# Reading an antibody interface, one side chain at a time

A phenylalanine sits on a loop of the target, offering its aromatic ring to a binder. Nearby, helices present a largely hydrophobic surface with a few charged side chains. The target is a phosphomevalonate dehydratase small subunit-like domain-containing protein from Bacillota, and the binder is an antibody Fv.

Target sequence: MSVYKGRAVVEGAIVEGEALVSSMPFGFFGGVNPGTGVVIDRWHDLFEQNMKGKILVYPEGRGSTVGAAIILELARTGCAPKAIMFNASEIITVTGGVLAKKFYDLDLPMLDRFECDITRVIKTGDVVRVDPAEGTVEILSSK

Starting Fv: VH: QITLKESGPTLVKPTQTLTLTCTFSGFSLATGVVIVSWIRQPPGKALEWLASILFDGFQLYNPSLKSRLTVTKDTSKNQVVLTMTNMDPVDTATYYCARIREVPFEYWGQGTLVTVSS VL: DIQMTQSPSSLSTSVGDRVTITCRASQDIGDNLAWYQQKPGKAPKLLIYDATSLLSGVASRFSGSGSGTDFTFTISSLQPEDVATYFCQQEATLDFTFGQGTKLEIK

This is the structural model for those sequences.
């Protein structure tokens, strides 16, 4: 089965893109350069990867309320991922997505609470389709 | 040794515009990835968030006061400025600036009491 | 916005007593809650962030617990210098909201 069911915590349009997957918690404050989309946390397994236009996948968030401001700046600069999927969302990241829509009209759908560990069933380089209205992600091709 | 200091008038008449300045020491607004907020506290009452300015210059306002508030940042002077129009006696409060970075509001200014009376 | 409700509004107790203050959020904020101490005429001082994390330099008699919507702040053994107003603040959204405060006094 290549379709996985979760929950949309931030709504948006259907998006398709290449997955960028981590098994490590991620925090936007100190984790990404908002002017480029490049991961700058040298201890993170996505270090030096670029999240711009990717379907970002990681287990859970962490970090400061400034992380919501970082997400908002990513929206302004056009360097945000197309969607975020995690096993567990947290309200700071969700807040960033809500504000990105409110102020920059950017759909940044976010899905959580998948029926499985989403970081283990999707791999970096997979092309996936995220359908927030249905709360699903479908693997379209694998690497 | 990061410090914040509010400055501006302590007495304002009804309908006038209040301008308050928060000056930072030990920390650069030009390079810092922070949120700077203005928060007020009427005597004996709860704290109320007014406005924030994000590291990239983006502004957020308390919706109930948005039409009266402007927050700006001058990185060359290391200052954040709040302007509040059409002051009323109910706006009498101590006004604070405060900063968020890794933890919530760890750094606050000393506060400045602004009294609005005729 | 997220409303923060504290109880009690005031508390008078003795040195050495255990003090408990509660804070309730109008919606689930996870662990994104801070506790502040404010003495008369002074700016608030951050004590606890992320519901349970004690800020460096803050006395170990202060602690926080809870998650989601219900949070508790505790002073294990009240000291004379702890006379202050204590309040919570949600740190989850950018429209920050504060509890109304709990005034703590010594009998």
């Amino acid at each position: 089965m290549s379709v996985y069911k979760g929950r949309a915590v931030v709504e948006g349009a259907i998006v398709e893109g290449e997955a960028l997957v981590s098994s490590m918690p991620f925090g936007f404050f100190g984790g990404v350069n908002p002017g480029t989309g490049v991961v700058i946390d040298r201890w993170h397994d996505l270090f030096e990867q670029n999240m711009k236009g990717k379907i970002l996948v990681y287990p859970e968030g962490r970090g400061s309320t400034v992380g919501a401001a970082i997400i908002l700046e990513l929206a302004r600069t056009g360097c945000a991922p197309k969607a975020i999927m995690f096993n567990a969302s947290e309200i700071i990241t969700v807040t960033g997505g809500v504000l990105a829509k409110k102020f920059y009209d950017l759909d940044l759908p976010m899905l959580d609470r998948f029926e499985c560990d989403i970081t283990r069933v999707i791999k970096t380089g997979d092309v996936v389709r995220v359908d927030p209205a249905e709360g699903t992600v479908e693997i379209l091709s694998s690497k | 040794q990061i410090t914040l200091k509010e400055s501006g008038p302590t007495l304002v008449k009804p309908t006038q515009t209040l301008t308050l300045t928060c000056t930072f020491s030990g920390f650069s607004l030009a390079t810092g990835v922070v949120i700077v907020s203005w928060i007020r506290q009427p005597p004996g009452k709860a704290l109320e968030w007014l406005a924030s300015i994000l590291f990239d210059g983006f502004q957020l306002y308390n919706p109930s006061l948005k039409s009266r508030l402007t927050v700006t940042k001058d990185t060359s002077k290391n200052q954040v400025v709040l302007t509040m129009t059409n002051m009323d006696p109910v706006d009498t409060a101590t006004y604070y600036c405060a900063r968020i970075r890794e933890v919530p509001f760890e750094y606050w200014g000393q506060g400045t009491l602004v009294t609005v009376s005729s | 916005d997220i409303q923060m409700t504290q109880s009690p509004s005031s508390l008078s107790t003795s040195v050495g007593d255990r003090v408990t203050i509660t804070c309730r959020a109008s919606q689930d904020i996870g662990d994104n809650l801070a506790w502040y101490q404010q003495k008369p005429g002074k700016a608030p001082k951050l004590l606890i962030y992320d519901a349970t994390s004690l800020l460096s330099g803050v006395a170990s008699r202060f602690s926080g617990s809870g998650s989601g919507t219900d949070f508790t702040f505790t002073i294990s053994s009240l000291q004379p210098e702890d006379v202050a107003t204590y309040f919570c603040q949600q740190e989850a959204t950018l429209d920050f909201t504060f509890g109304q405060g709990t005034k703590l006094e010594i009998k």

Every structure and outcome here is a computed prediction, with no lab measurement behind it. Binder residues are marked VH or VL and numbered sequentially along each chain, without an antibody numbering scheme. Unmarked residues belong to the target. Each design is compared with its parent, the best design up to that point.

## The light-chain loops and the patch around target F103

The first design makes the substitution VL L94Y in CDR-L3, and the result is a large predicted loss. In the parent, the leucine rests against target A68 and L99, both in helices. With tyrosine there, the Fv cannot be placed on the target with confidence. A plausible reading is that this nonpolar spot suits a compact aliphatic side chain better than a longer ring tipped with a hydroxyl. Leucine stays.

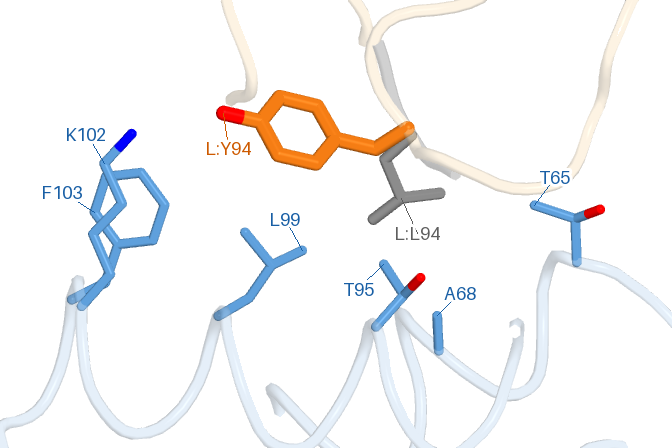
VL L94Y is laid onto the parent's pose near target A68, T95, L99 and F103, with the old side chain gray, the new one orange and target residues blue. Dashes in these pictures mark polar contacts in a single prediction; the text goes by what most predictions agree on, which may be fewer bonds.

VL D28G, in CDR-L1, is computed to be strongly unfavorable. The aspartate only grazes target I91, yet the glycine variant has no reliable docked arrangement. So faint a contact does not explain the result, though glycine may loosen the loop. The parent is unchanged.

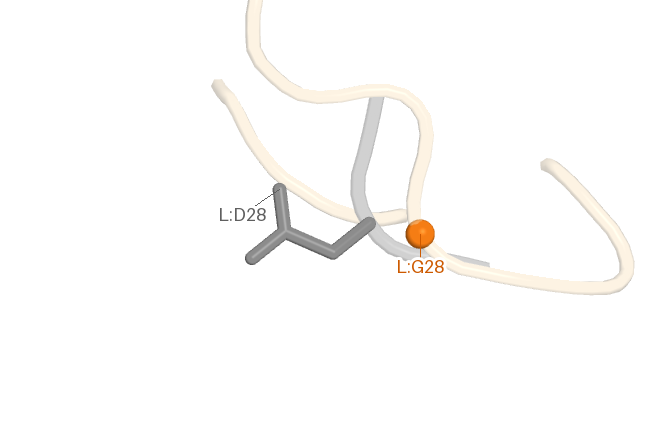
VL D28G is shown with no target residue close enough to be drawn.

With VH F58G in CDR-H2, the Fv is expected to be a much weaker binder. The phenylalanine lies against target L72, F103 and Y104, a helical patch of aliphatic and aromatic side chains. Glycine has nothing to cover that patch with and makes the backbone more flexible. Either effect could be why the prediction no longer settles on a convincing complex, and the substitution is dropped.

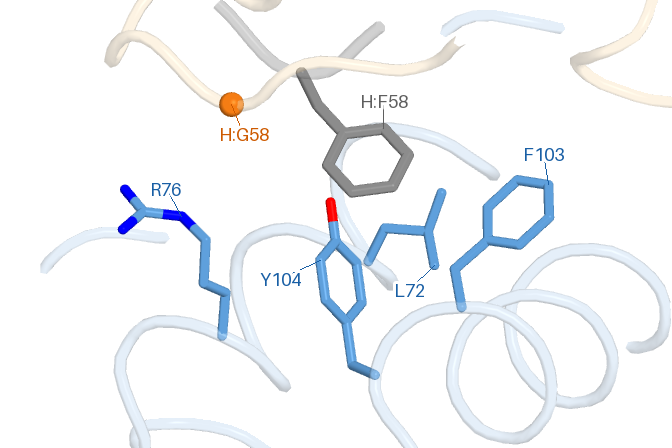
VH F58G is shown beside target L72, R76, F103 and Y104.

## Around target I91 and E73

VL G30E, in CDR-L1, gives a large predicted gain. The glycine has no consistent contact with the target, whereas glutamate reaches E90 and I91 and forms a hydrogen bond to the I91 backbone. Target I91 sits where a loop turns into a helix, a place where backbone NH groups are often free to meet a carboxylate.

That bond and the added packing seem to outweigh two apparent costs: the new negative charge lies near that of target E90, and VL T93 loses its contact with I91. This design becomes the parent.

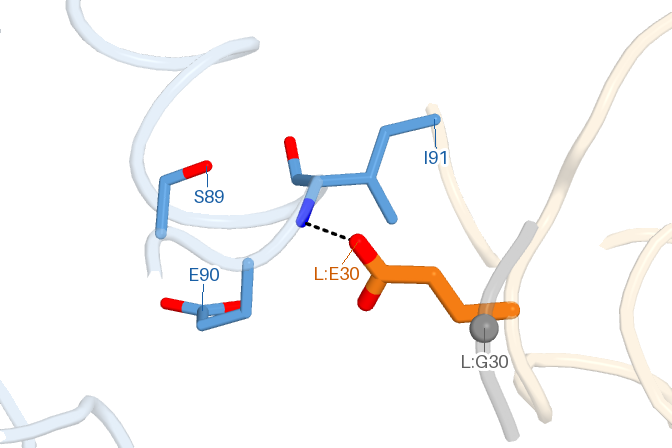
VL G30E is shown with target S89, E90 and I91.

In the same loop, VL N32D is computed to be strongly unfavorable. The asparagine sits against target I92, while the aspartate variant yields no trustworthy pose. The two side chains are nearly the same shape, which points to charge or hydrogen bonding as the cause. A carboxylate may be poorly tolerated against an isoleucine, especially with VL E30 and target E90 in the neighborhood. Asparagine is kept.

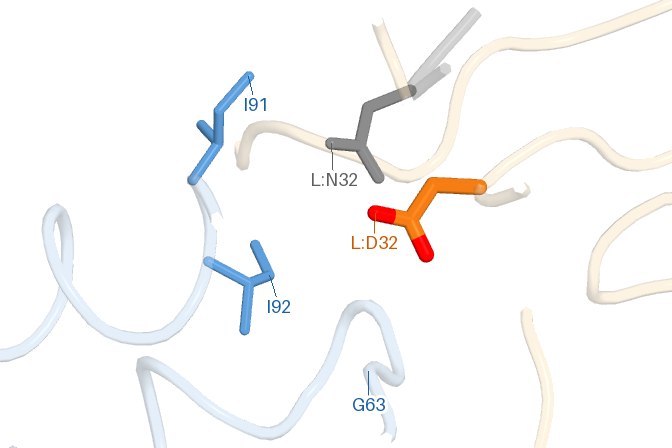
VL N32D appears alongside target G63, I91 and I92.

VH D56K reverses a charge in CDR-H2 and leaves predicted binding about the same. The aspartate touches target E73, putting two negative charges close together. Lysine removes that pairing and keeps the contact, but no salt bridge appears. Relieving the repulsion this way is apparently not enough to matter, so the parent retains aspartate.

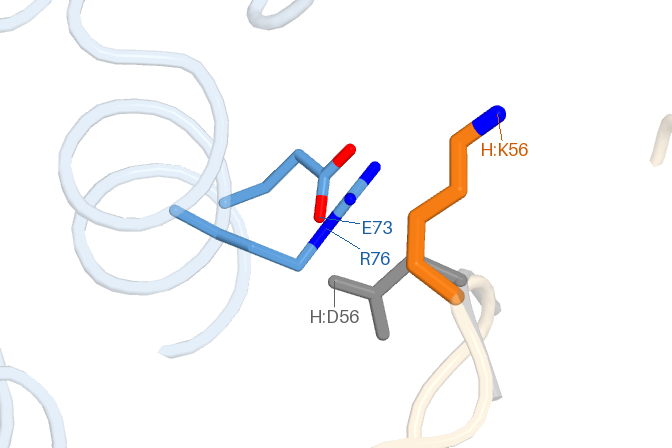
VH D56K is shown near target E73 and R76.

Back in CDR-L1, VL N32F is computed to be roughly neutral. Phenylalanine preserves the contact with target I92 and adds one with I91, without a clear benefit. Since this position accepts both a neutral amide and a large ring, the trouble with aspartate looks more like a matter of charge than of size. The substitution is not carried forward.

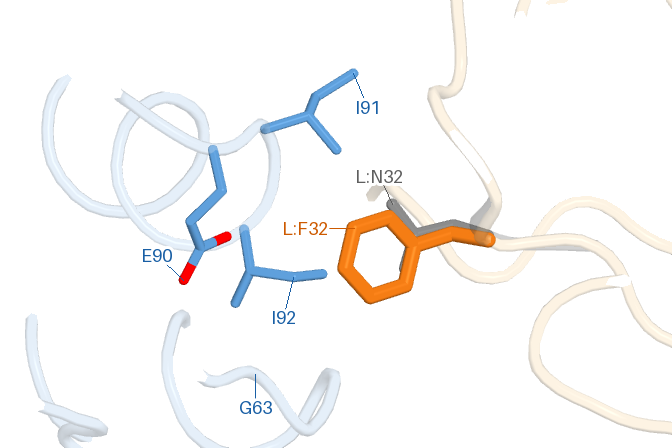
VL N32F is drawn with target G63, E90, I91 and I92.

## The hydrophobic face of the heavy chain

VH F55I, in CDR-H2, brings a large predicted loss. The phenylalanine spreads across target P34 in a loop and A69, I70 and E73 on a helix. Isoleucine only brushes those helical residues and misses P34. Both side chains are hydrophobic, so the reach and flat face of the ring are probably what count here. Phenylalanine remains.

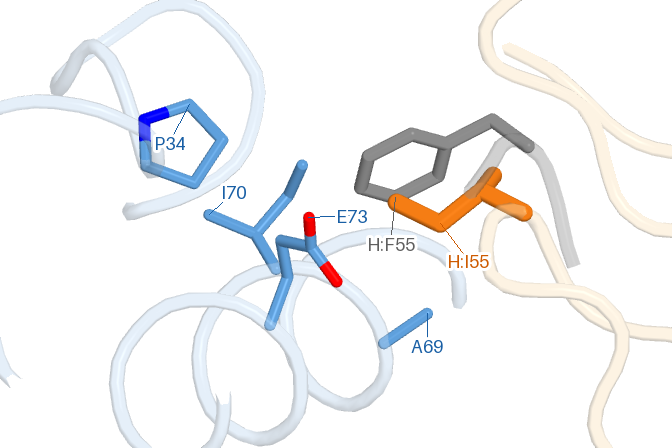
VH F55I is shown among target P34, A69, I70 and E73.

The design carrying VH F58P is expected to be a weaker binder than the parent. Proline still meets target L72 and F103 but gives up Y104, and nearby VH F55 loses its contact with P34. The small ring seems to cover too little of the patch, and its constrained backbone may also shift CDR-H2. The parent stands.

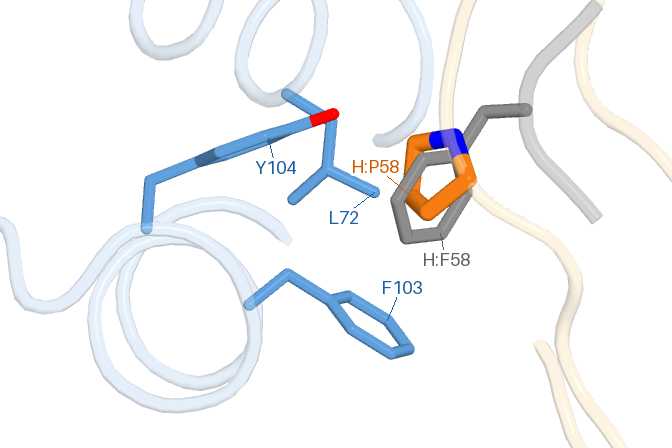
VH F58P is shown with target L72, F103 and Y104.

In CDR-H1, VH V33A is computed to be unfavorable. The valine leans on target F29, the loop phenylalanine that CDR-H3 also touches. Alanine keeps that contact, so no lost partner accounts for the outcome. It presumably buries less of the ring than the branched valine does, and valine is retained.

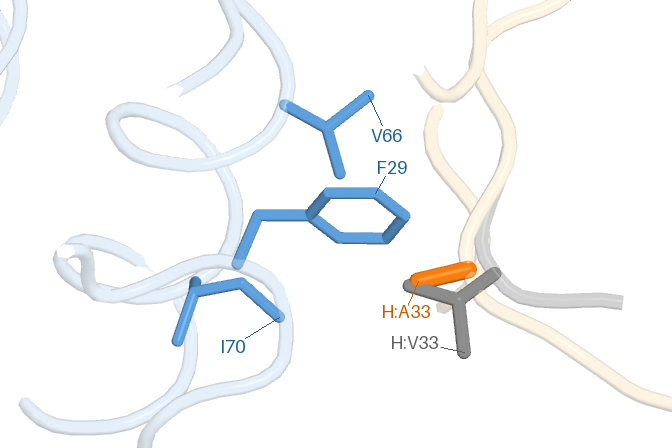
VH V33A appears with target F29, V66 and I70.

VH F58L, in CDR-H2, yields a predicted gain. Leucine touches target L72, F103 and Y104, just as phenylalanine does, while VH R101 in CDR-H3 loses its backbone hydrogen bond to S64. These contacts do not explain the improvement, although leucine may simply fit the surface more comfortably.

Taken with glycine and proline, the result suggests that this position needs enough hydrophobic bulk to span the patch, but that it need not be aromatic. The new parent carries VL G30E + VH F58L.

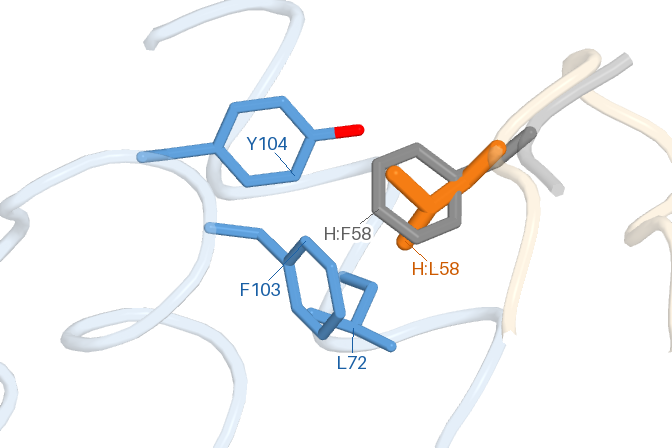
VH F58L is drawn beside target L72, F103 and Y104.

## The target helix from T65 to R76 and its neighboring loop

VL E91R, in CDR-L3, produces a large predicted loss. Both glutamate and arginine make a backbone hydrogen bond to target T65, so the contacts offer no clear cause. The long, positively charged arginine may be hard to accommodate among the surrounding antibody loops. Glutamate stays in place.

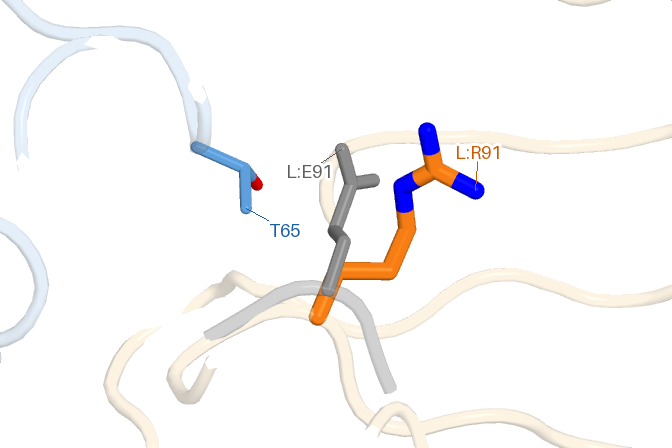
VL E91R is shown next to target T65.

VH D56F, in CDR-H2, is computed to be favorable. Where aspartate meets only the like-charged target E73, phenylalanine lies against L72, E73 and R76. Glutamate and arginine have hydrocarbon stems beneath their charged tips, and together with a leucine these can make a good seat for a ring.

Lysine also removes the negative charge but brings no predicted benefit, so the broader packing is the likelier source of this gain. The parent is now VL G30E + VH F58L + VH D56F.

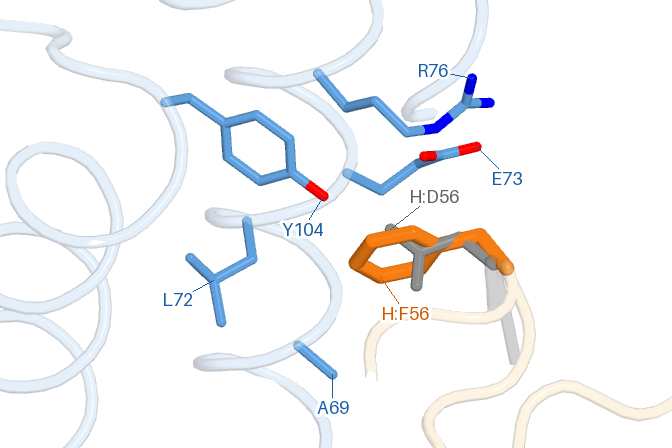
VH D56F is shown with target A69, L72, E73, R76 and Y104.

With VL E91M, predicted binding is essentially unchanged. Methionine keeps the backbone hydrogen bond to target T65 and adds some packing against that residue. The negative charge therefore seems dispensable, and arginine's poor showing more likely reflects its own charge or bulk. The parent keeps its glutamate.

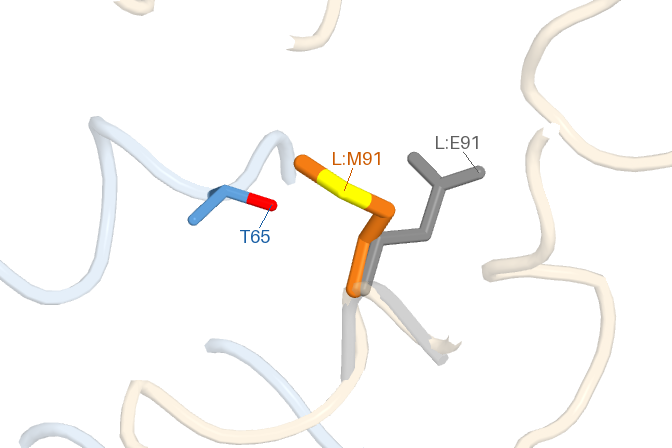
VL E91M appears beside target T65.

VH V33E, in CDR-H1, is expected to make a weaker binder. Valine's packing against target F29 gives way to glancing contacts with F29, P34, V66 and I70. All of these are nonpolar and would offer a carboxylate little in return for the water it sheds. As with alanine, the outcome suggests a preference for a hydrophobic side chain of about valine's size, and the substitution is set aside.

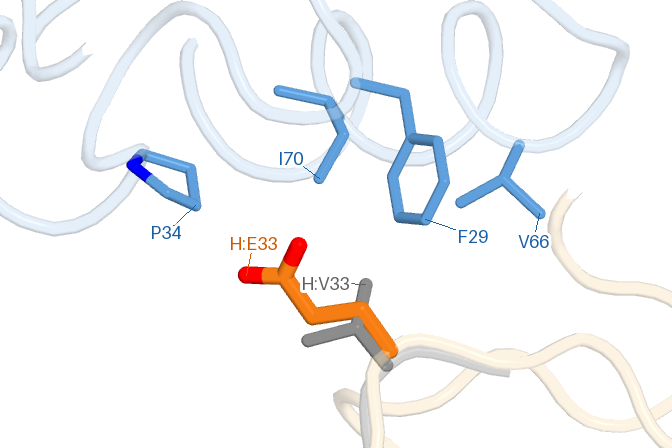
VH V33E is drawn among target F29, P34, V66 and I70.

## The whole interface

The best design overall is VL G30E + VH F58L + VH D56F. It is expected to be a much stronger binder than the starting Fv, and its interface is modelled with confidence.

Final Fv: VH: QITLKESGPTLVKPTQTLTLTCTFSGFSLATGVVIVSWIRQPPGKALEWLASILFFGLQLYNPSLKSRLTVTKDTSKNQVVLTMTNMDPVDTATYYCARIREVPFEYWGQGTLVTVSS VL: DIQMTQSPSSLSTSVGDRVTITCRASQDIEDNLAWYQQKPGKAPKLLIYDATSLLSGVASRFSGSGSGTDFTFTISSLQPEDVATYFCQQEATLDFTFGQGTKLEIK

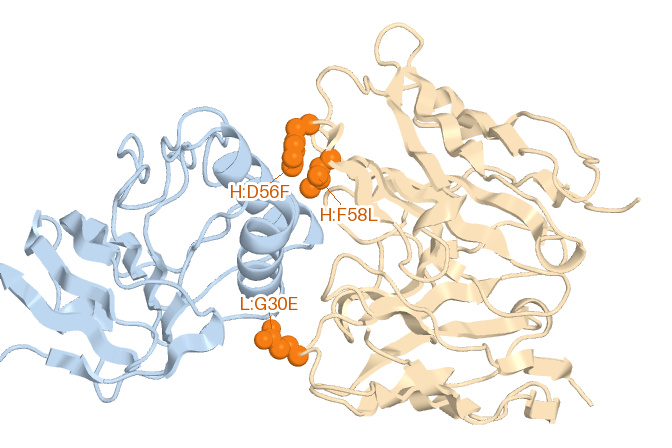
The whole final complex is shown with the target pale blue, the binder pale orange and the side chains of VL G30E + VH F58L + VH D56F as orange spheres.

On the heavy chain, the predictions favor hydrophobic side chains matched in shape to each part of the target. CDR-H2 carries much of this surface, with an aromatic ring at VH 55 over A69, I70 and E73, another at VH 56 against L72, E73 and R76, and a leucine at VH 58 spanning L72, F103 and Y104. Against target F29, valine is the best of the side chains tried at VH 33.

On the light chain, they favor a glutamate at VL 30 that can reach the target's I91 backbone, an uncharged residue at VL 32 beside I92, and a leucine at VL 94 against A68 and L99. VL 91 bonds to target T65 through the backbone and accepts either glutamate or methionine.

The substitutions to avoid, by these predictions, are acids at VH 33 or VL 32, arginine at VL 91, tyrosine at VL 94, and those that shorten a hydrophobic contact too far: alanine at VH 33, isoleucine at VH 55, and glycine or proline at VH 58. Glycine at VL 28 is also disfavored, even though that position hardly meets the target.